The binder covers an extended surface of an MPN domain-containing protein from Actinomycetota: a long strand, a shorter strand, and the helices and loops beside them.

Target sequence: MSASRNEGSTTMARSRKSYPQGMALQVVSTYLVRETVSSELDTVSTPEDAAKVVRDLFDFDHLDREQFVALALNTKNRVIGVWAVSVGSLNASIVHPRELFKPAVMLSAASIVIAHNHPSGDPTPSGADIQLTRRIVKGGDVLGIELLDHVVVGDESIASLRDLGLM

Starting binder, 69 residues: MDELLKDRGGYSFIILINDNGEYFIGVTEVFFIDDDDDDDDIEELIKLARKRNKEIAKKMIERLRKYSQ

Modelled complex:
């Protein structure tokens, strides 16, 4: 295996560092896609509408771990943004309302819908799902960005926490 | 390559949709730096993060094309 030769550079007296230690770095890449697509996900009115968006965009039916997604809606329930909140090892830190709402605030969303999968295929909300949902509702009340629903996506069915009275 | 980023954090993405149906895609790799990482290690992680961001964006564009058919 070819490896780059590292000449024995010594840095025993580290007088300068270019990068901060003990913190998270964010590497952001942005892409403007100049292709116009006809989209039937312009409006989300039902839990089934939200489930279709996330299944089609994120392949929820074939995940081996939980993935948490948010949809930002304008006042006409048109989707103006979609983002993943809990992907990779960051999921170990639990979805935090701050991280969920940052994109929603930047977009001036009127409301959001959140969705996640259960790899088991069973969409029954857990106690943790319910607790998280209630925290997000409170955060939305403060920010003026209503959480309309939390949809749990299973193999062939979904559960709406709003329809279940668990919000 | 993906292993270097695997245990240090994760990634997130956002898709913004304008009134014309055009898309803006942002991808963010987030990783933690510990005391043992030197500047060369950190620069390599940044390069890997940019590469993975590009691959993620390509996959999202492909899914958006399929979704809108």
């Amino acid at each position: 295996m070819s490896a780059s030769r590292n000449e024995g550079s010594t840095t025993m007296a580290r007088s300068r560092k270019s990068y901060p230690q003990g913190m998270a770095l964010q590497v952001v890449s942005t892409y403007l896609v100049r292709e116009t697509v006809s989209s039937e996900l312009d409006t989300v009115s039902t839990p089934e509408d939200a489930a279709k968006v996330v299944r089609d965009l994120f392949d929820f039916d074939h995940l081996d771990r939980e993935q948490f997604v948010a949809l930002a809606l304008n006042t006409k329930n048109r989707v103006i943004g979609v983002w993943a909140v809990s992907v990779g090892s960051l999921n170990a830190s639990i979805v935090h309302p701050r991280e969920l709402f940052k994109p929603a605030v930047m977009l001036s969303a009127a409301s959001i819908v959140i969705a996640h999968n259960h790899p088991s295929g069973d969409p029954t909300p857990s106690g943790a799902d319910i607790q998280l949902t209630r925290r997000i509702v409170k955060g939305g009340d403060v920010l003026g960005i209503e959480l309309l629903d939390h949809v749990v996506v299973g193999d062939e069915s979904i559960a709406s926490l709003r329809d279940l009275g668990l919000m | 390559m993906d292993e270097l980023l695997k245990d240090r954090g994760g990634y997130s993405f956002i898709i913004l949709i304008n009134d014309n149906g055009e898309y803006f895609i942002g991808v963010t790799e987030v990783f933690f730096i510990d005391d043992d990482d030197d500047d060369d290690d950190i620069e390599e992680l940044i390069k890997l993060a940019r590469k993975r961001n590009k691959e993620i964006a390509k996959k999202m564009i492909e899914r958006l094309r399929k979704y809108s058919q």

The binder meets this surface with two strands and a helix. All structures and outcomes here are computed predictions, with no experiment behind them. Each mutant is built on the reference, the best design so far, and its substitutions carry forward only if it becomes the new reference.

## V27I+K54E

Is this binder improved by V27I+K54E? It appears not; predicted binding barely changes. Binder position 27 keeps its backbone hydrogen bond to target S29 with either branched side chain. The helix residue E54 gains a backbone bond to target Y31, without evident benefit.

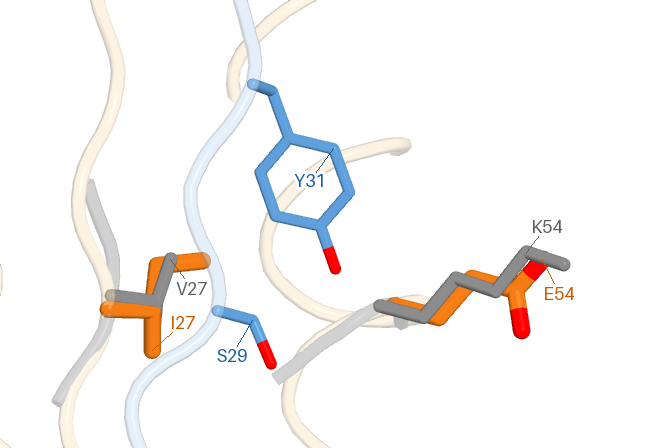
V27I+K54E near target S29 and Y31, with old side chains gray, new ones orange and target residues blue. Throughout, dashed lines are the polar contacts of just the one model drawn; some don't hold up in repeat predictions, and the text doesn't count them.

## F13M+Y23F+D35H

What happens to binding with F13M+Y23F+D35H? Predicted binding is roughly unchanged. On the first strand, M13 still touches target F58 but loses side-chain contact with A84. On the second, F23 holds target V33 and V37 and adds E35, suggesting the hydroxyl is dispensable. H35, in a loop, makes no lasting contact.

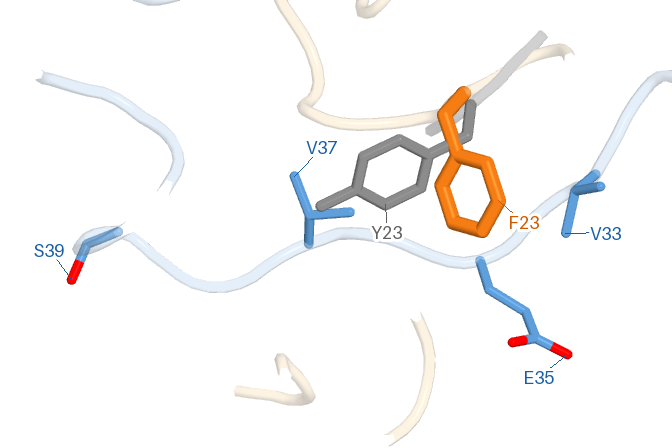
Y23F with target V33, E35, V37 and S39.

## L64I

Suppose L64I were present. Would the binder be poorer? No, it is predicted to be better, and becomes the reference. This helix position shifts from target L57 to V37, and binder E43 gains a hydrogen bond to target Y19. Isoleucine branches nearer the backbone, which may suit this hydrophobic patch.

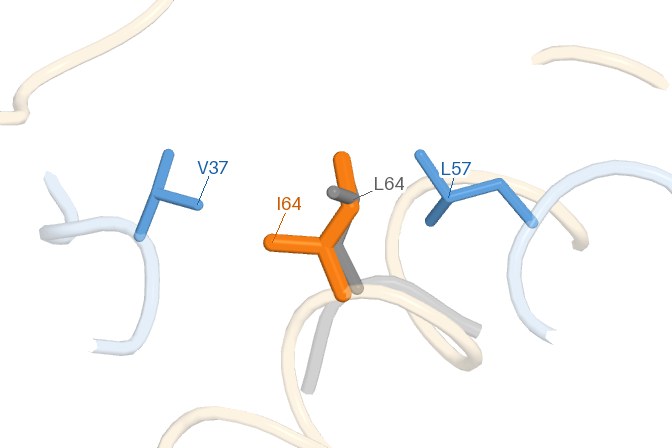
L64I with target V37 and L57.

## Y23W

Would Y23W disrupt binding? Yes, modelled binding weakens. Tryptophan keeps the backbone bond to target V33 but loses tyrosine's packing against V33, E35 and V37. Binder F13 also trades target F58 and A84 for W83. The double ring is probably too bulky for this site.

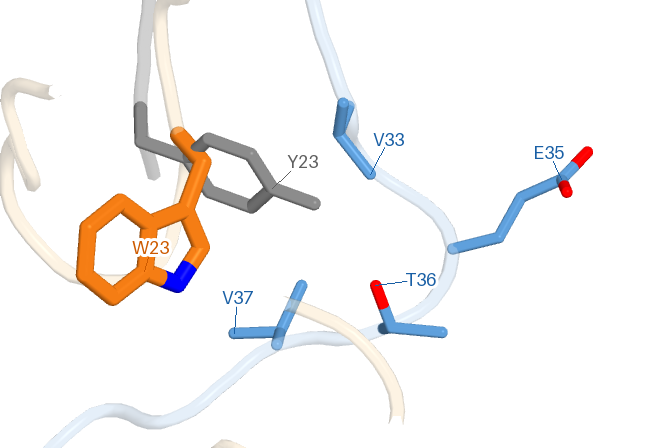
Y23W with target V33, E35, T36 and V37.

## G9S+I25M+I42W

Does G9S+I25M+I42W make the binder bind better? No, it is expected to bind worse. S9 adds a loop backbone bond to target S89, M25 stays paired with target Y31, and W42 on the helix moves from target Y19 to M23. Binder contacts with target K17 and E35 disappear, but no single substitution can be blamed.

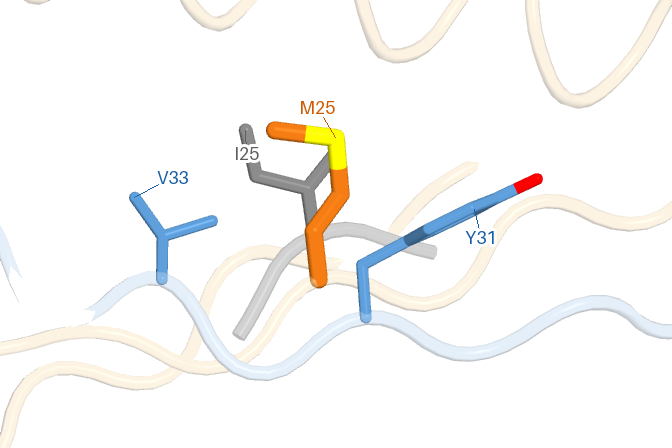
I25M with target Y31 and V33.

## V27A+F31L+R63K

Is this binder improved by V27A+F31L+R63K? Apparently not; computed binding holds level. A27 and L31 preserve the strand's backbone bonds, although the side chain at 31 moves from target L25 to V27. K63 loses a hydrogen bond to target D56 but, still positive, keeps the salt bridge with D59.

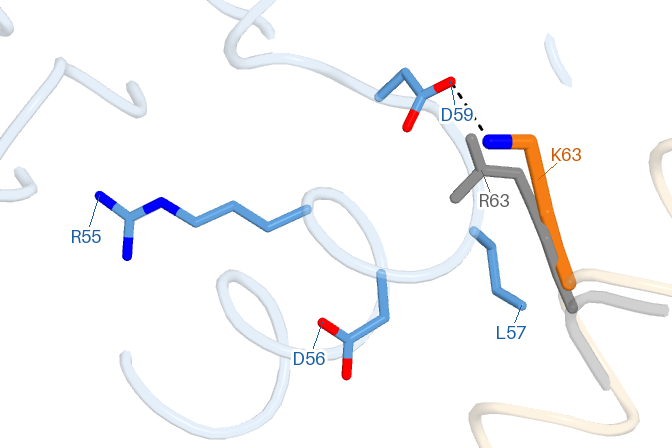
R63K with target R55, D56, L57 and D59.

## E22Y+Y67E

What does E22Y+Y67E do to binding? It gets weaker in the prediction. Y22 gains contact with target R34, while E67, near the helix end, puts a negative charge beside target D56 where an aromatic ring lay. Repulsion is a plausible cause, though the substitutions are not separated.

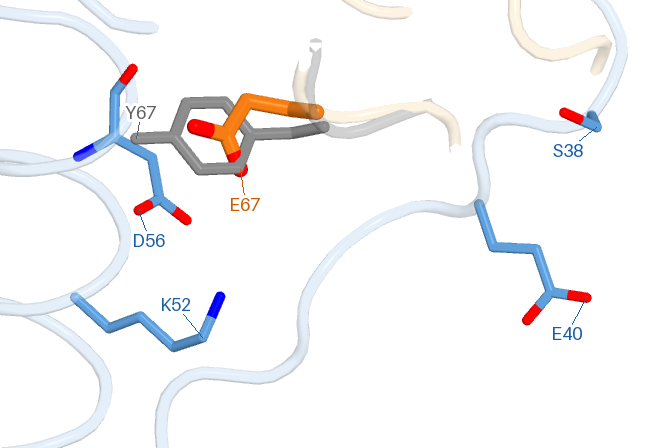
Y67E with target S38, E40, K52 and D56.

## I17L+F32W

Suppose the binder carried I17L+F32W. Would it be poorer? No, it is modelled as about equally good. L17 keeps target V37 and the backbone bond to I80, trading side-chain contact with I80 for L41 and V79. W32 stays on target A24 and exchanges L90 for G22 and M23. Packing is rearranged without clear gain.

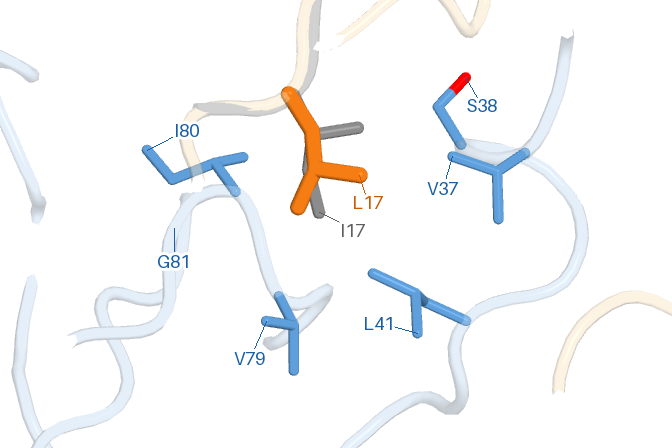
I17L with target V37, S38, L41, V79, I80 and G81.

## I17F+G26T

Would I17F+G26T disrupt binding? No, it enhances predicted binding, and this mutant becomes the reference. F17 keeps target V37 and the backbone bond to I80, while its ring reaches L41 and G81. T26 forms a hydrogen bond with target T30, which glycine scarcely approached. Fuller hydrophobic packing, the new polar contact, or both may help.

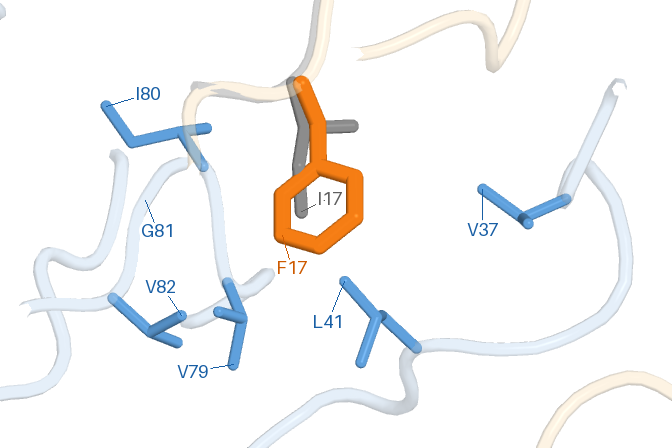
I17F with target V37, L41, V79, I80, G81 and V82.

## F24W+T26I+E43L

Does F24W+T26I+E43L strengthen binding? No, computed binding stays about the same. W24 spreads from target L32 onto T30 and Y31. Meanwhile I26, lacking a hydroxyl, loses the bond to target T30, and L43 leaves target Y19. Gains and losses may cancel.

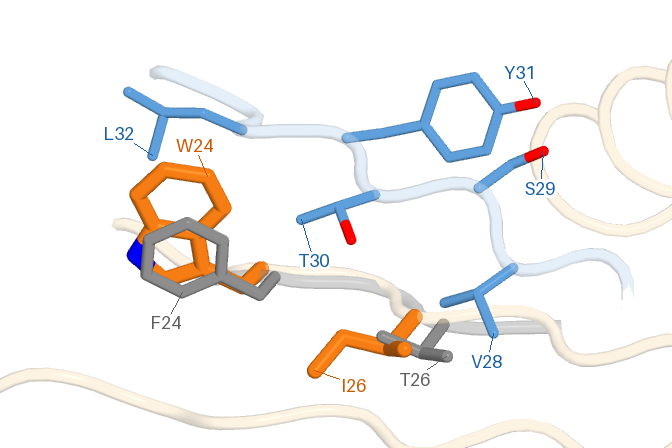
F24W and T26I with target V28, S29, T30, Y31 and L32.

## F24T+V30T

Is this binder improved by F24T+V30T? It appears so in the prediction, making this the new reference. The smaller T24 still touches target L32. T30 keeps valine's shape and contact with target Q26, while adding a hydrogen bond to it. Threonine also favors strands, so either substitution could contribute.

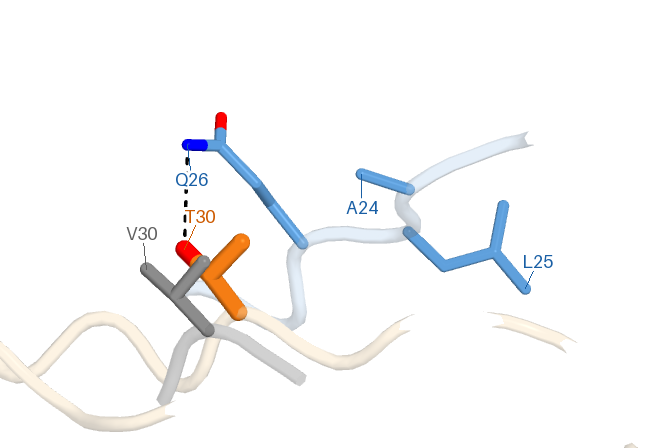
V30T with target A24, L25 and Q26.

## F17P+Y67F

What happens if we go with F17P+Y67F? Predicted binding gets far weaker. P17 loses packing against target V37, L41, V79 and I80, along with the backbone bond to I80. Proline has no amide hydrogen and fits strands poorly, making it the likelier cause. However, F67 also loses tyrosine's hydrogen bond to target E40 and its contact with V53.

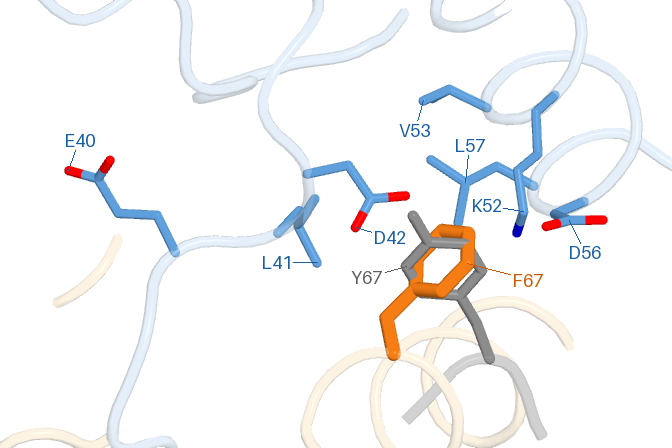
Y67F with target E40, L41, D42, K52, V53, D56 and L57.

## I25H

Suppose I25H were present. Would the binder be poorer? Yes, far poorer by prediction. The backbone bond to target Y31 survives, and the contacts do not explain so large a drop. A polar ring may fit badly where a branched hydrophobic residue supports the binder's strand.

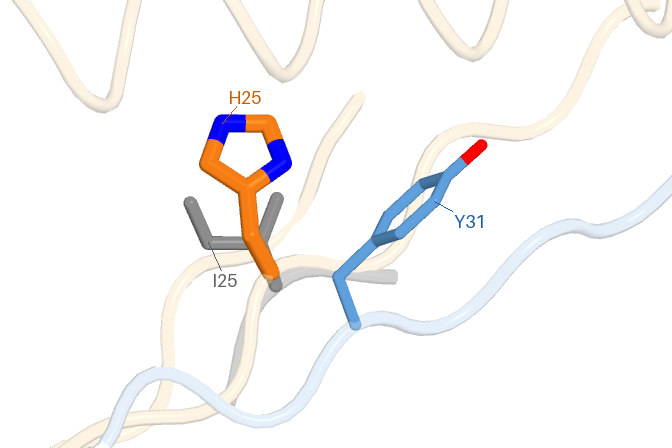
I25H with target Y31.

## G10E+I14L+E29T

Would G10E+I14L+E29T disrupt binding? No, modelled binding improves, and all three enter the reference. E10 only grazes the target, L14 keeps target W83 but loses P103, and T29 retains the backbone bond to target V27. The gains appear at binder I33, which adds target P20, Q21 and a backbone bond to G22. Which substitution is responsible is unclear.

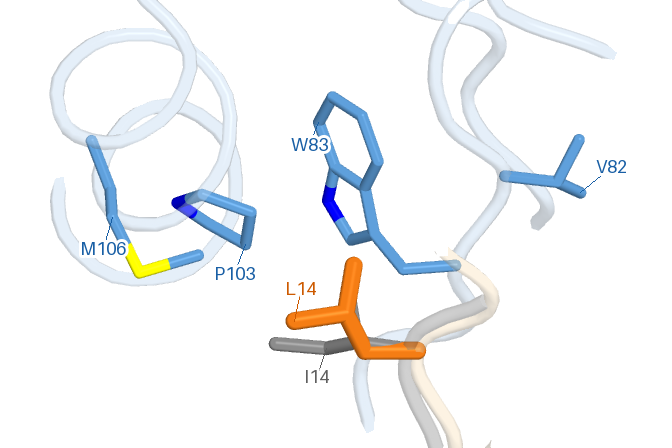
I14L with target V82, W83, P103 and M106.

## I33V+S68A

Does I33V+S68A make binding stronger? No, it is expected to stay similar. The shorter V33, at the end of the binder's second strand, loses target L25 but keeps its backbone bonds and packing from Y19 to M23. A68 adds a small contact with target V37.

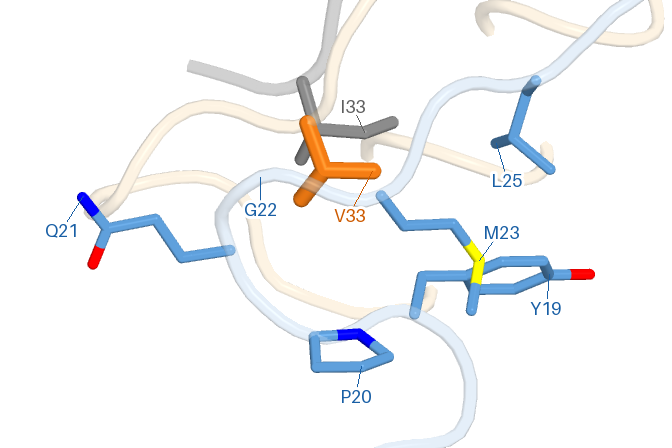
I33V with target Y19, P20, Q21, G22, M23 and L25.

## F13H

Is this binder improved by F13H? It appears not; predicted binding worsens. Histidine keeps target F58 and A84 but loses W83. Since methionine was tolerated here within an earlier mutant, the site probably needs hydrophobicity more than a ring.

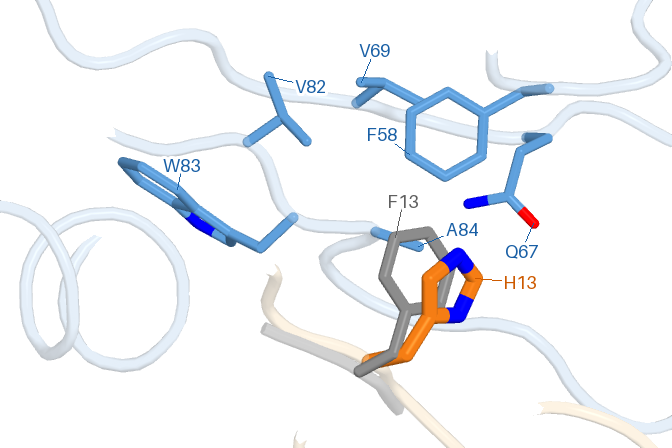
F13H with target F58, Q67, V69, V82, W83 and A84.

## I15K

What happens to binding with I15K? It falls sharply in the model. Lysine stays paired with target V82 and now leans against it, but abandons F58. Nearby, binder F17 loses target V79 and its backbone bond to I80. A charge in this hydrophobic area likely unsettles the strand pairing.

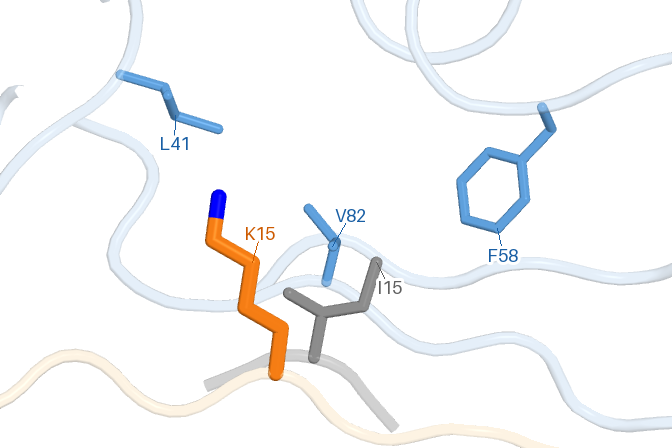
I15K with target L41, F58 and V82.

## F32L

Suppose the binder had F32L. Would it be poorer? No, it is predicted to be about as good as before. Leucine covers target A24 as phenylalanine does, so this small patch seems not to need an aromatic ring.

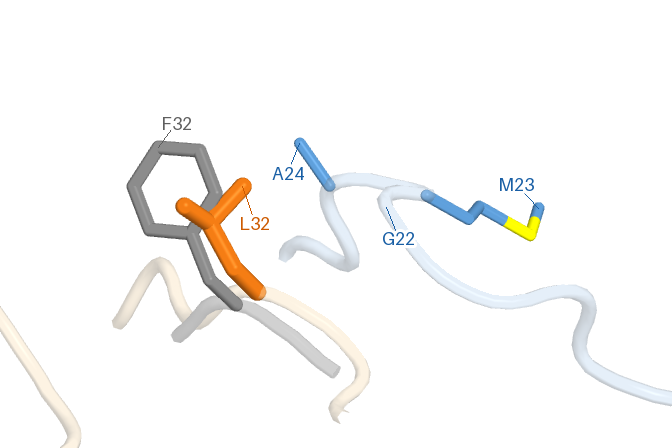
F32L with target G22, M23 and A24.

## L16A

Would L16A disrupt binding? No, computed binding looks undisturbed. Alanine gives up target M106 and L107, while binder L14 regains target P103 and binder Y11 pairs with target V87. The lost packing may be peripheral, or offset by these gains.

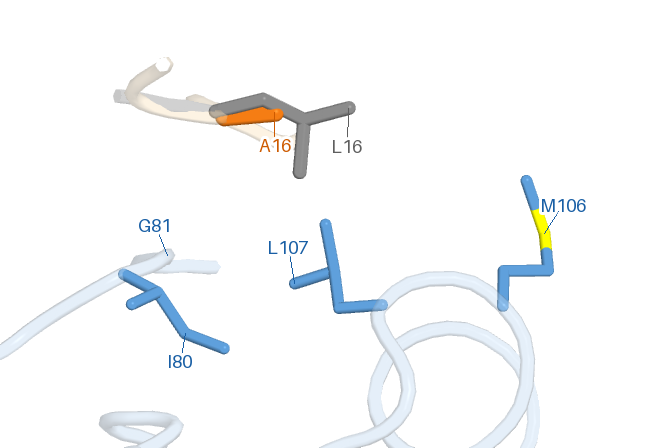
L16A with target I80, G81, M106 and L107.

## What the target asks of a binder

The best design carries G10E+I14L+I17F+F24T+G26T+E29T+V30T+L64I. Its interface is confidently modelled, and it is predicted to bind far better than the starting binder.

Its sequence: MDELLKDRGEYSFLILFNDNGEYTITVTTTFFIDDDDDDDDIEELIKLARKRNKEIAKKMIERIRKYSQ

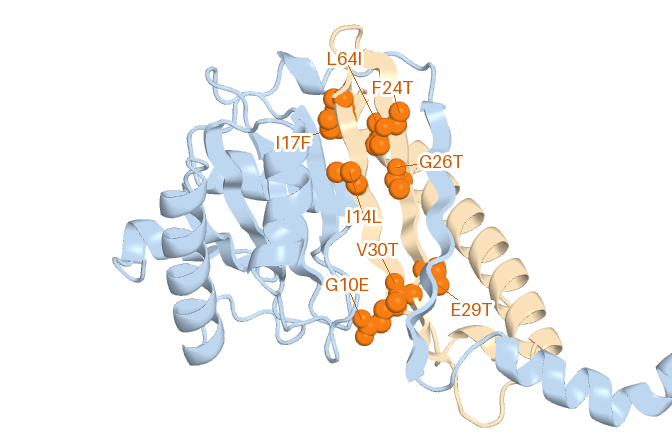
The final complex, with the target pale blue, the binder pale orange and side chains that differ from the start as orange spheres.

The predictions favor two intact strand pairings. Binder positions 13, 15 and 17 pair with target A84, V82 and I80, and do best with hydrophobic side chains that reach F58, W83 and V37. Binder positions 21 to 33 run along the target from V37 to G22. Here the favored design has a single aromatic ring at 23, isoleucine at 25, and threonines at 26 and 30 bonding to target T30 and Q26, although those threonines arrive alongside other substitutions.

On the binder's helix, the predictions favor isoleucine at 64 and retain tyrosine at 67, near target L57. Binder positions 16, 27, 32 and 33 appear to tolerate smaller hydrophobic residues.

The models argue against histidine at binder positions 13 or 25, lysine at 15 and tryptophan at 23. Proline at 17 and a negative charge at 67, beside target D56, also look worth avoiding, though neither is tested alone.